The target was the energy transducer TonB from Flavobacterium sp., possibly represented here by a single domain. Its binding site comprised a hydrophobic helix near the N terminus and an adjoining surface of strands and loops bearing both nonpolar and polar side chains.

Target sequence: MKKSITLLILFFSLITLGQNEKINQLNKENQKTGFWKLISKDGNIEITSTFLDGKYVSNTQYYKNKKLVASYNNELNELLIINDSVSTKAKFLMNEDSSRTLINIDDSEIDEGISNYFYSFSEMEPLYEGGMENLYFFVARNLSIGNFYGKLRIQFSVDPNGFVHNVELIEGNNTKIEKEAKKVFQKIPRWQPGHKNGVFKDTTLIFPLTFN

Starting design, a helical minibinder of 93 residues: SEELKEALKEQWEIIKFYLGSEKNEKLFIKSIAKIFKNAKGLNPEAKKVLKQLKEVYEEIEEVIEEDEEEDEELEEFKEFVKEFYEEIKEVLE

The predicted pose of the binder on its target:
Amino acid sequence: MKKSITLLILFFSLITLGQNEKINQLNKENQKTGFWKLISKDGNIEITSTFLDGKYVSNTQYYKNKKLVASYNNELNELLIINDSVSTKAKFLMNEDSSRTLINIDDSEIDEGISNYFYSFSEMEPLYEGGMENLYFFVARNLSIGNFYGKLRIQFSVDPNGFVHNVELIEGNNTKIEKEAKKVFQKIPRWQPGHKNGVFKDTTLIFPLTFN
Amino acid sequence: SEELKEALKEQWEIIKFYLGSEKNEKLFIKSIAKIFKNAKGLNPEAKKVLKQLKEVYEEIEEVIEEDEEEDEELEEFKEFVKEFYEEIKEVLE
């Protein structure tokens, strides 16, 4: 009946209540809160979670072209991968170096086809609004280089909340330019953070510039 | 009716699947209540949510009373809706 469907409409509208209060928010203590949605560059992949004061209050849901394709319970380490009419129960093996390896829930080796399928929608690099081209224009417009001639490589990190940090000039050998680069990168607004193997992650990027 | 019973159970299964655990069910309810508590401009929407939760609760209860067999899943759903209702009601008081 239409009445019984009304609760699902309500429920999903409440999941997006943070969208009325803006999504991807942090509270005053810089902990994730409310509804979070990561969207791939081409818009075809979405990864969603809901938080209360930095703690998950939902599974992580993976969508490909608006269709649910995986669900991860991070507390239980239980992953359901949905490929057409076939479902696979999996988990992450926690390696000593803090990396994660995808395996079947029964500790057997996961099928390579299933693994490749999962990784086709589950890994997201940090995303700057409007893409790297917009970052290039922002940096080029704001970075004072004087008469510098040659190559610059600026290394920086995007933390699990999307903040830029650890800015270094790794090619260009110019302390004045490095100081200017740090100032410019401090003005960069928060990014969409990276996500891999069921977690938000700190990601190091290199921004190359050449001046001829 | 049996059609209504099946629809209610299907809704609950979808909600449980999304949330993933009973702990998350309680934390989700508190998260929504906190949003309403911190955003007084949303009080009309909170009142609308209360009305809808009450209607769903009564619908579930009616199905349970009509059903000759005990249904653990419908009782779970009823408790979820009741808890949700009480948390939102507290925000508005």
């Amino acid at each position: 009946m239409k009445k019984s469907i009304t609760l699902l409409i309500l429920f999903f509208s409440l999941i997006t209540l943070g969208q009325n209060e803006k999504i991807n928010q942090l509270n005053k203590e810089n902990q994730k809160t409310g509804f979070w949605k990561l969207i791939s560059k081409d818009g075809n992949i979405e990864i969603t979670s809901t938080f209360l004061d930095g703690k998950y209050v939902s599974n992580t849901q993976y969508y490909k072209n608006k269709k649910l394709v995986a669900s991860y319970n991070n507390e239980l380490n239980e992953l359901l991968i949905i490929n057409d009419s076939v479902s696979t129960k999996a988990k992450f093996l926690m390696n000593e170096d803090s990396s994660r390896t995808l395996i079947n829930i029964d500790d057997s080796e996961i099928d390579e086809g299933i693994s490749n399928y999962f990784y086709s929608f589950s890994e997201m690099e940090p995303l700057y609004e409007g893409g790297m081209e917009n970052l290039y224009f922002f940096v080029a417009r704001n970075l004072s280089i004087g008469n510098f001639y040659g190559k610059l490589r600026i290394q920086f990190s995007v933390d699990p909340n999307g903040f830029v940090h650890n800015v270094e000039l790794i090619e260009g050998n110019n302390t004045k330019i490095e100081k200017e680069a740090k100032k410019v990168f401090q003005k960069i607004p928060r990014w969409q953070p990276g996500h891999k193997n069921g977690v938000f992650k700190d990601t190091t990027l290199i921004f190359p510039l050449t001046f001829n | 009716s049996e059609e209504l019973k099946e629809a209610l159970k299907e809704q609950w299964e979808i909600i449980k699947f999304y949330l993933g655990s009973e702990k998350n069910e309680k934390l989700f309810i508190k998260s929504i209540a906190k949003i309403f508590k911190n955003a007084k401009g949303l009080n009309p929407e909170a009142k609308k949510v209360l009305k809808q939760l009450k209607e769903v609760y009564e619908e579930i209860e009616e199905v349970i009373e009509e059903d000759e067999e005990e249904d653990e899943e419908l009782e779970e759903f009823k408790e979820f809706v009741k808890e949700f209702y009480e948390e939102i009601k507290e925000v508005l008081e």

All structures and binding outcomes were computed, and none was tested experimentally. Each candidate was built on and compared with the reference, the best design up to that point.

## Candidate 1: Leu27Glu

The Leu27Glu variant was predicted to lose affinity for the target. In the reference, Leu27 in binder helix 2 lay against target Val57. The variant could not be placed reliably on the target, but a carboxylate would plausibly be a poor partner for valine. Leucine was retained.

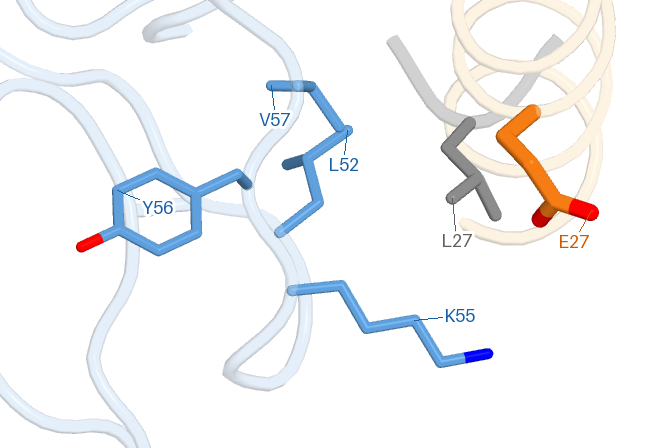
Leu27Glu is shown with the old side chain in gray, the new one in orange and target Leu52, Lys55, Tyr56 and Val57 in blue. In every panel, a dashed line is a polar contact in that particular model; the text counts only contacts that most of the models share.

## Candidate 2: Lys34Met

The Lys34Met variant underperformed the reference in modelled binding and was dropped. Lys34, in binder helix 2, had formed a salt bridge with target Asp53. Methionine offered a long side chain without the charge, which may explain the decline, although its own contacts remained uncertain.

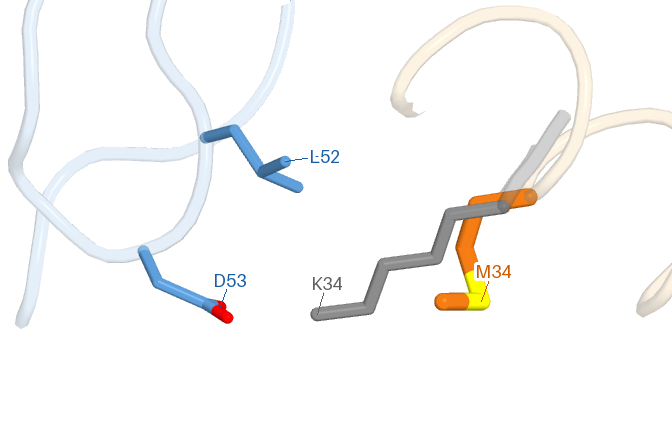
Lys34Met is shown with target Leu52 and Asp53.

## Candidate 3: Gly20Ala

Introduced into the reference, Gly20Ala produced a large loss in predicted binding. Gly20 sat in the loop between binder helices 1 and 2, where its backbone hydrogen-bonded to target Asn73. No dependable complex emerged for the variant. Glycine adopts backbone angles that are costly for most residues, so even a methyl group may have disturbed this turn. Glycine was kept.

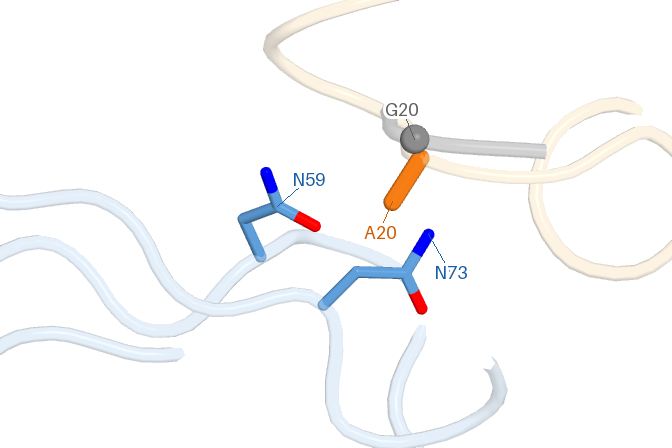
Gly20Ala is shown with target Asn59 and Asn73.

## Candidate 4: Gly20Asn

Gly20Asn was computed to be a probable impairment and was set aside. Its binding geometry was unresolved, leaving the fate of the bond to target Asn73 unknown. Asparagine tolerates glycine-like backbone angles better than alanine does, which could account for the smaller penalty.

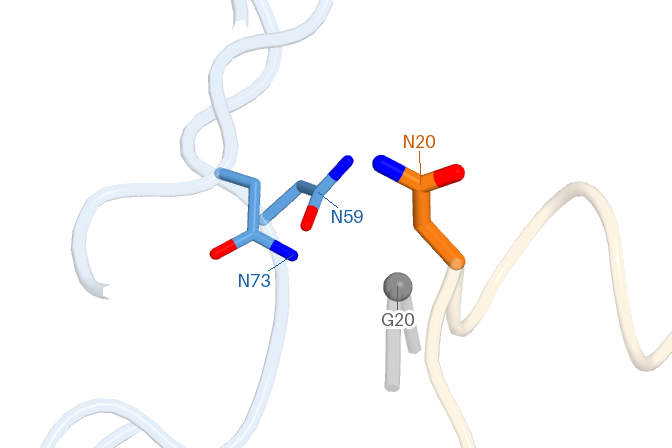
Gly20Asn is shown with target Asn59 and Asn73.

## Candidate 5: Gly20Phe

The Gly20Phe variant was expected to lose affinity and was not adopted. It gave no trustworthy arrangement in which to examine the loop's contact with target Asn73. Because the bulky ring cost less than alanine's methyl group, crowding alone seemed unlikely to explain the preference for glycine.

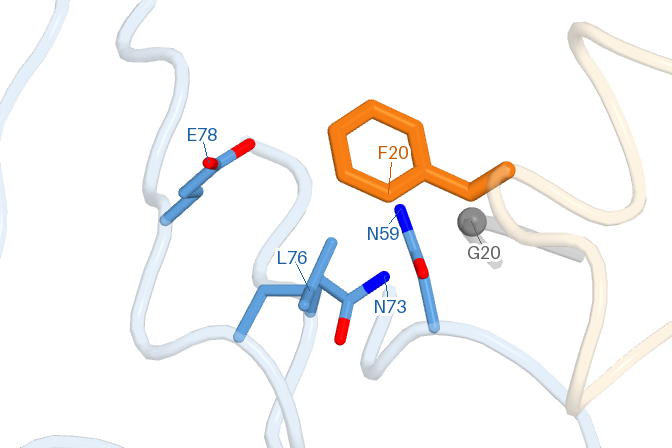
Gly20Phe is shown with target Asn59, Asn73, Leu76 and Glu78.

## Candidate 6: Tyr18Phe

Predicted binding of the Tyr18Phe variant fell short of the reference. Tyr18, in binder helix 1, had contacted target Phe11, Ile15 and Ser58 and shared a backbone hydrogen bond with target Asn59, spanning both parts of the site. The variant's placement was uncertain, but only the hydroxyl had been removed, suggesting that this group mattered. Tyrosine stayed.

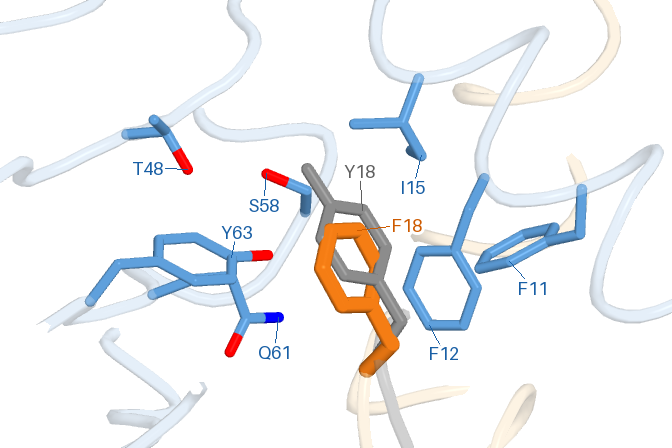
Tyr18Phe is shown with target residues including Phe11, Phe12, Ile15, Ser58 and Gln61.

## Candidate 7: Ile14Val and Asn24Asp

Introduced together, Ile14Val and Asn24Asp produced a loss in computed binding, and neither was kept. Ile14 in binder helix 1 had rested on target Leu8 and Phe12, and Asn24 in helix 2 on target Val57. A shortened hydrophobic side chain or a new charge beside valine could each have been responsible, but the replacements were not separated and no reliable complex was obtained.

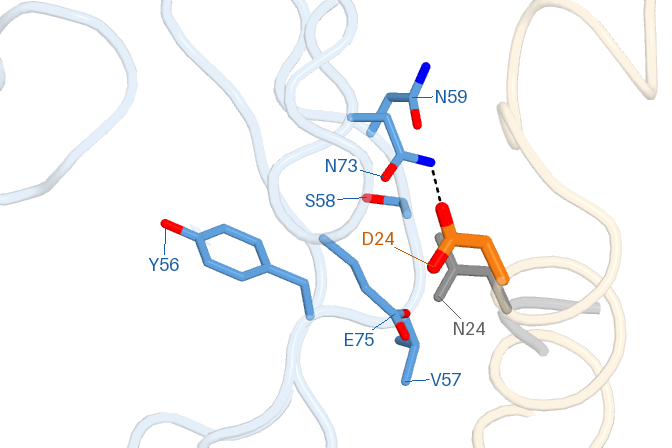
Asn24Asp is shown with target residues including Val57, Asn59, Asn73 and Glu75.

## Candidate 8: Gly20Ser

Modelling marked Gly20Ser as a probable impairment, and the reference stood. Whether the backbone still reached target Asn73 could not be established. Small, large, polar and nonpolar replacements had now all fared worse, consistent with a loop that depended on glycine's conformational freedom.

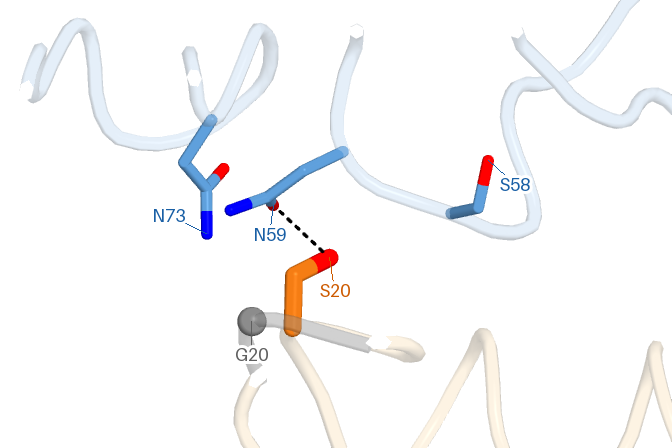
Gly20Ser is shown with target Ser58, Asn59 and Asn73.

## Candidate 9: Leu4Ile and Ala39Asn

The variant carrying Leu4Ile and Ala39Asn was predicted to gain affinity and became the reference. Leu4 in binder helix 1 had only grazed target Ser4, and isoleucine made no persistent contact. Binder loop position 39 had no stable target contact before or after. These contacts did not explain the gain, and neither replacement could be credited alone.

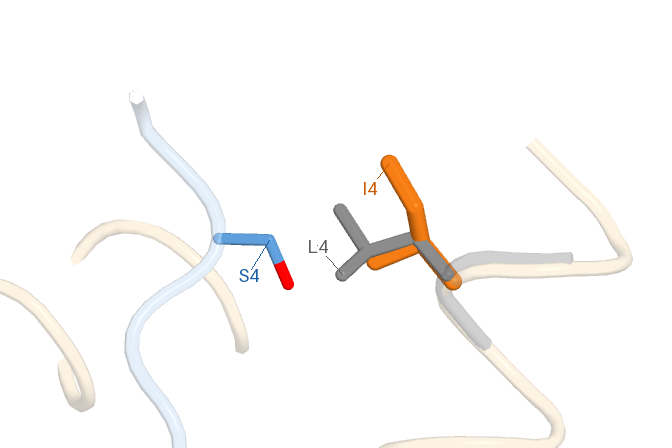
Leu4Ile is shown with target Ser4.

## Candidate 10: Lys34Ser

The Lys34Ser variant greatly underperformed the reference in predicted binding and was discarded. The salt bridge to target Asp53 disappeared, and the short serine found no lasting partner. A new backbone hydrogen bond from binder Tyr18 to target Gln61 did not compensate. Together with the methionine result, this pointed to a need for positive charge at this position.

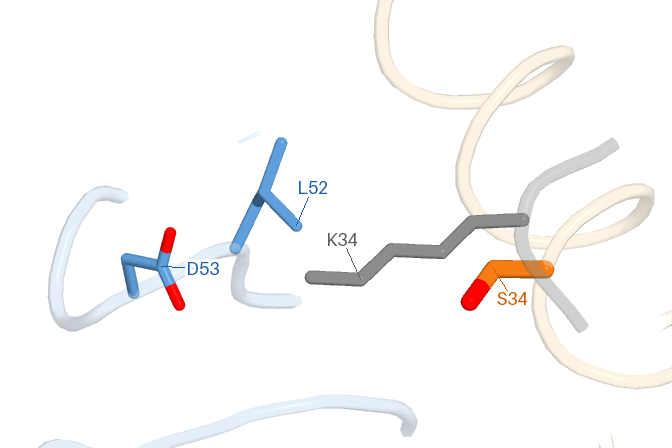
Lys34Ser is shown with target Leu52 and Asp53.

## Candidate 11: Phe17Ile and Tyr18Asn

Introduced into the reference, Phe17Ile and Tyr18Asn produced a large loss in modelled binding, and both were rejected. In binder helix 1, Phe17 had contacted target Leu68, Ser71 and Leu80. Binder Tyr18 had by now nestled among target Phe11, Phe12, Ile15, Ser58 and Gln61 and hydrogen-bonded to Thr50. Both backbones had bonded to target Asn59.

The variant had no well-defined bound position. Removing the extensively engaged tyrosine ring was a plausible cause, although the β-branched isoleucine may also have contributed.

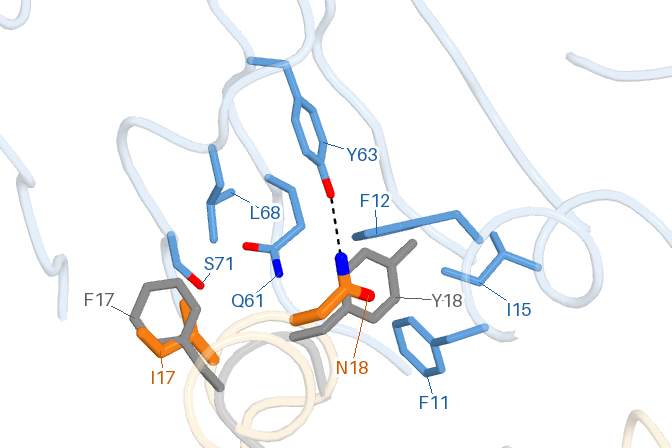
Phe17Ile and Tyr18Asn are shown with target residues including Phe11, Phe12, Ile15, Leu68 and Ser71.

## Candidate 12: Phe17Leu

Phe17Leu was computed to be a probable improvement and was carried forward. Leucine preserved the packing against target Leu68 and Ser71 and the backbone hydrogen bond to Asn59. It gave up contact with target Leu80 but added a backbone hydrogen bond to Ser71. The smaller hydrophobic side chain may have let the binder's main chain settle more favorably against the strands.

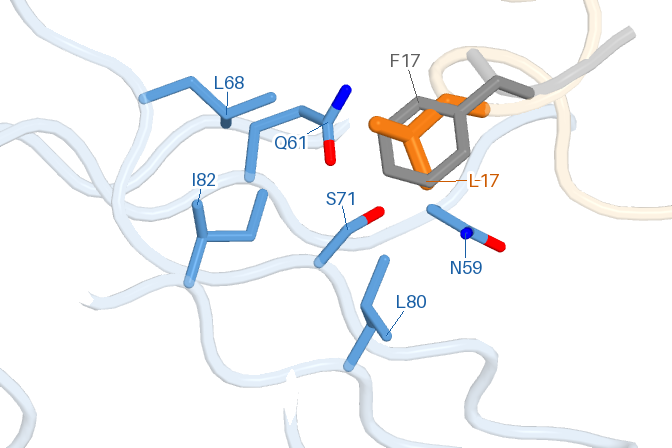
Phe17Leu is shown with target residues including Asn59, Leu68, Ser71 and Leu80.

## Candidate 13: Phe77Met

The Phe77Met variant was predicted to gain a great deal of affinity and became the reference. Both side chains, in binder helix 4, touched target Leu7. New contacts arose elsewhere, between binder Val56 and target Thr6 and between binder Val81 and target Leu7. Flexible methionine may have allowed helices 3 and 4 to fit the target helix more closely than the rigid ring had.

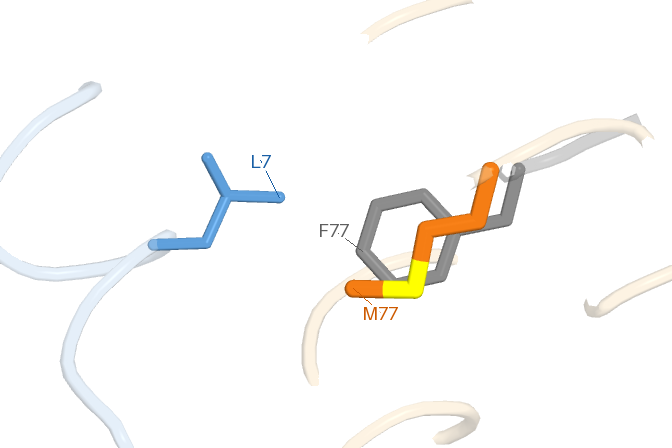
Phe77Met is shown with target Leu7.

## Candidate 14: Ser31Leu

Modelled binding of the Ser31Leu variant paralleled the reference, and serine was retained. This residue in binder helix 2 exchanged contact with target Leu52 for target Gly34 and Phe35. Binder Gln11 gained target Thr6 but lost Ile5 and its hydrogen bond to the Ser4 backbone. Binder Leu17 reached target Leu80, while binder Tyr18 traded its hydrogen bond to target Thr50 for a backbone bond to Gln61. The gains and losses apparently balanced.

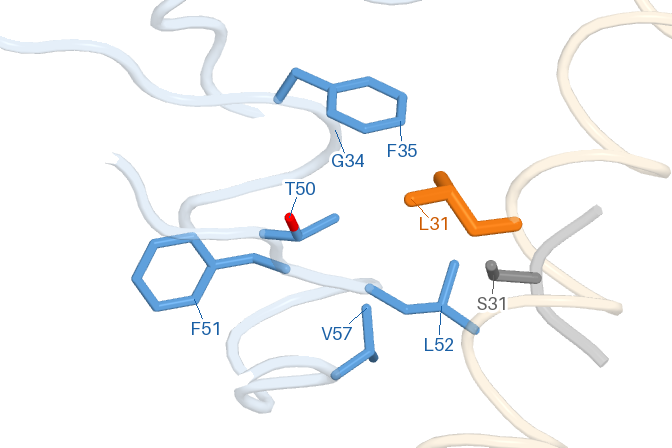
Ser31Leu is shown with target residues including Gly34, Phe35, Thr50 and Leu52.

## Candidate 15: Gly41His and Glu59Leu

Added to the reference, Gly41His and Glu59Leu produced a large loss in predicted binding and were not kept. Binder loop position 41 had no sustained target contact in either form, and leucine lost the marginal contact of Glu59, in helix 3, with target Ser4. Binder Gln11 again shifted from target Ser4 and Ile5 to Thr6, and binder Ile32 lost contact with target Leu17. An indirect change in binder shape was possible, but could not be assigned to either replacement.

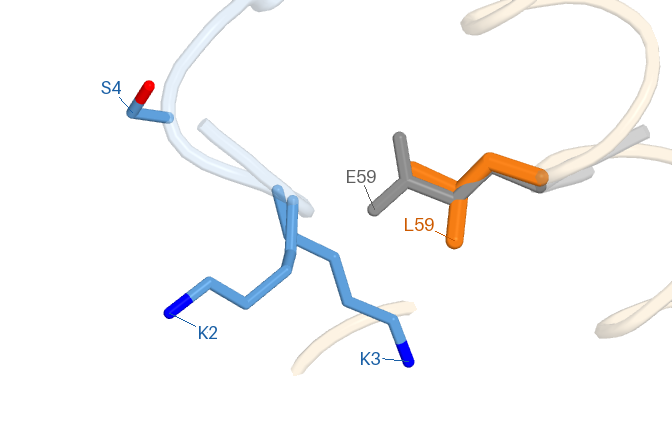
Glu59Leu is shown with target Lys2, Lys3 and Ser4.

## Candidate 16: Ala7Asp

Ala7Asp was computed to be probably neutral, so the reference was unchanged. Ala7 in binder helix 1 had only brushed target Ser4, whereas aspartate hydrogen-bonded to it. The cost of drawing a carboxylate partly out of water may have offset the new bond.

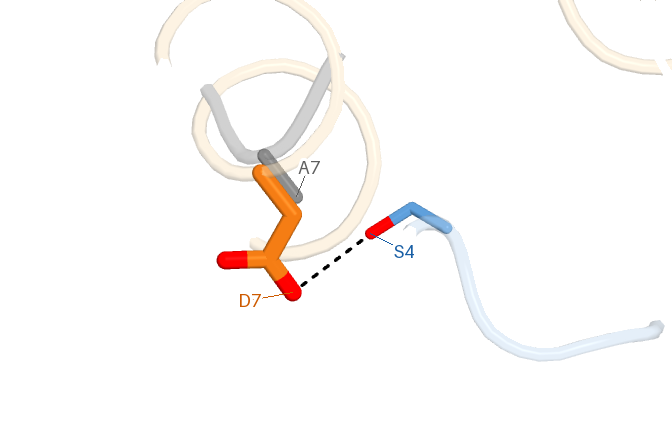
Ala7Asp is shown with target Ser4.

## The resulting design and its interface

The best design was candidate 13, which carried Leu4Ile, Phe17Leu, Ala39Asn and Phe77Met. It was predicted to bind far better than the starting design, with a confidently modelled interface.

Final sequence: SEEIKEALKEQWEIIKLYLGSEKNEKLFIKSIAKIFKNNKGLNPEAKKVLKQLKEVYEEIEEVIEEDEEEDEELEEMKEFVKEFYEEIKEVLE

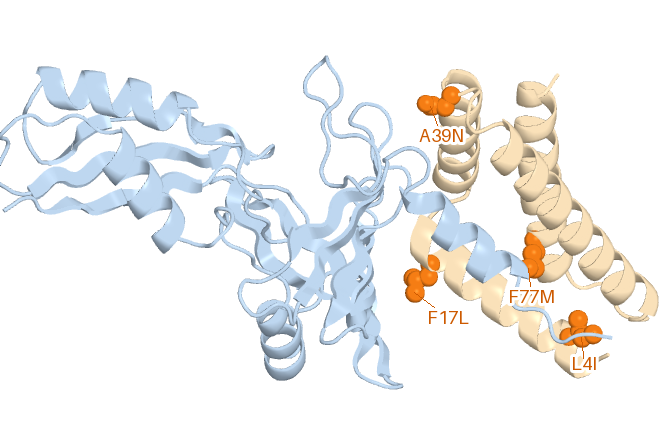
The final complex is shown with the target in pale blue, the binder in pale orange and side chains that differ from the start as orange spheres.

The predictions favored a broad nonpolar surface around the target's N-terminal helix, supplied by binder Ile14, Ile15, Leu19, Phe28, Ile32, Val49, Leu53, Val56, Met77, Val81 and Phe84, with Gln11 hydrogen-bonding to the target backbone. Fit appeared to matter more than bulk, since leucine at binder position 17 and methionine at 77 both surpassed phenylalanine. Toward the target's strands and loops, the preferred binder residues were tyrosine at 18 to bridge the two surfaces, glycine at 20 beside target Asn73, hydrophobic leucine at 27 against target Val57, and positively charged lysine at 34 opposite target Asp53.

The predictions argued against adding a side chain at binder position 20, removing the hydroxyl at 18, placing an acid at 27 or neutralizing 34. Nor did they reward the new contacts made at 7 and 31. They favored refining the hydrophobic fit while preserving the salt bridge and the backbone hydrogen bonds of binder residues 17 to 20.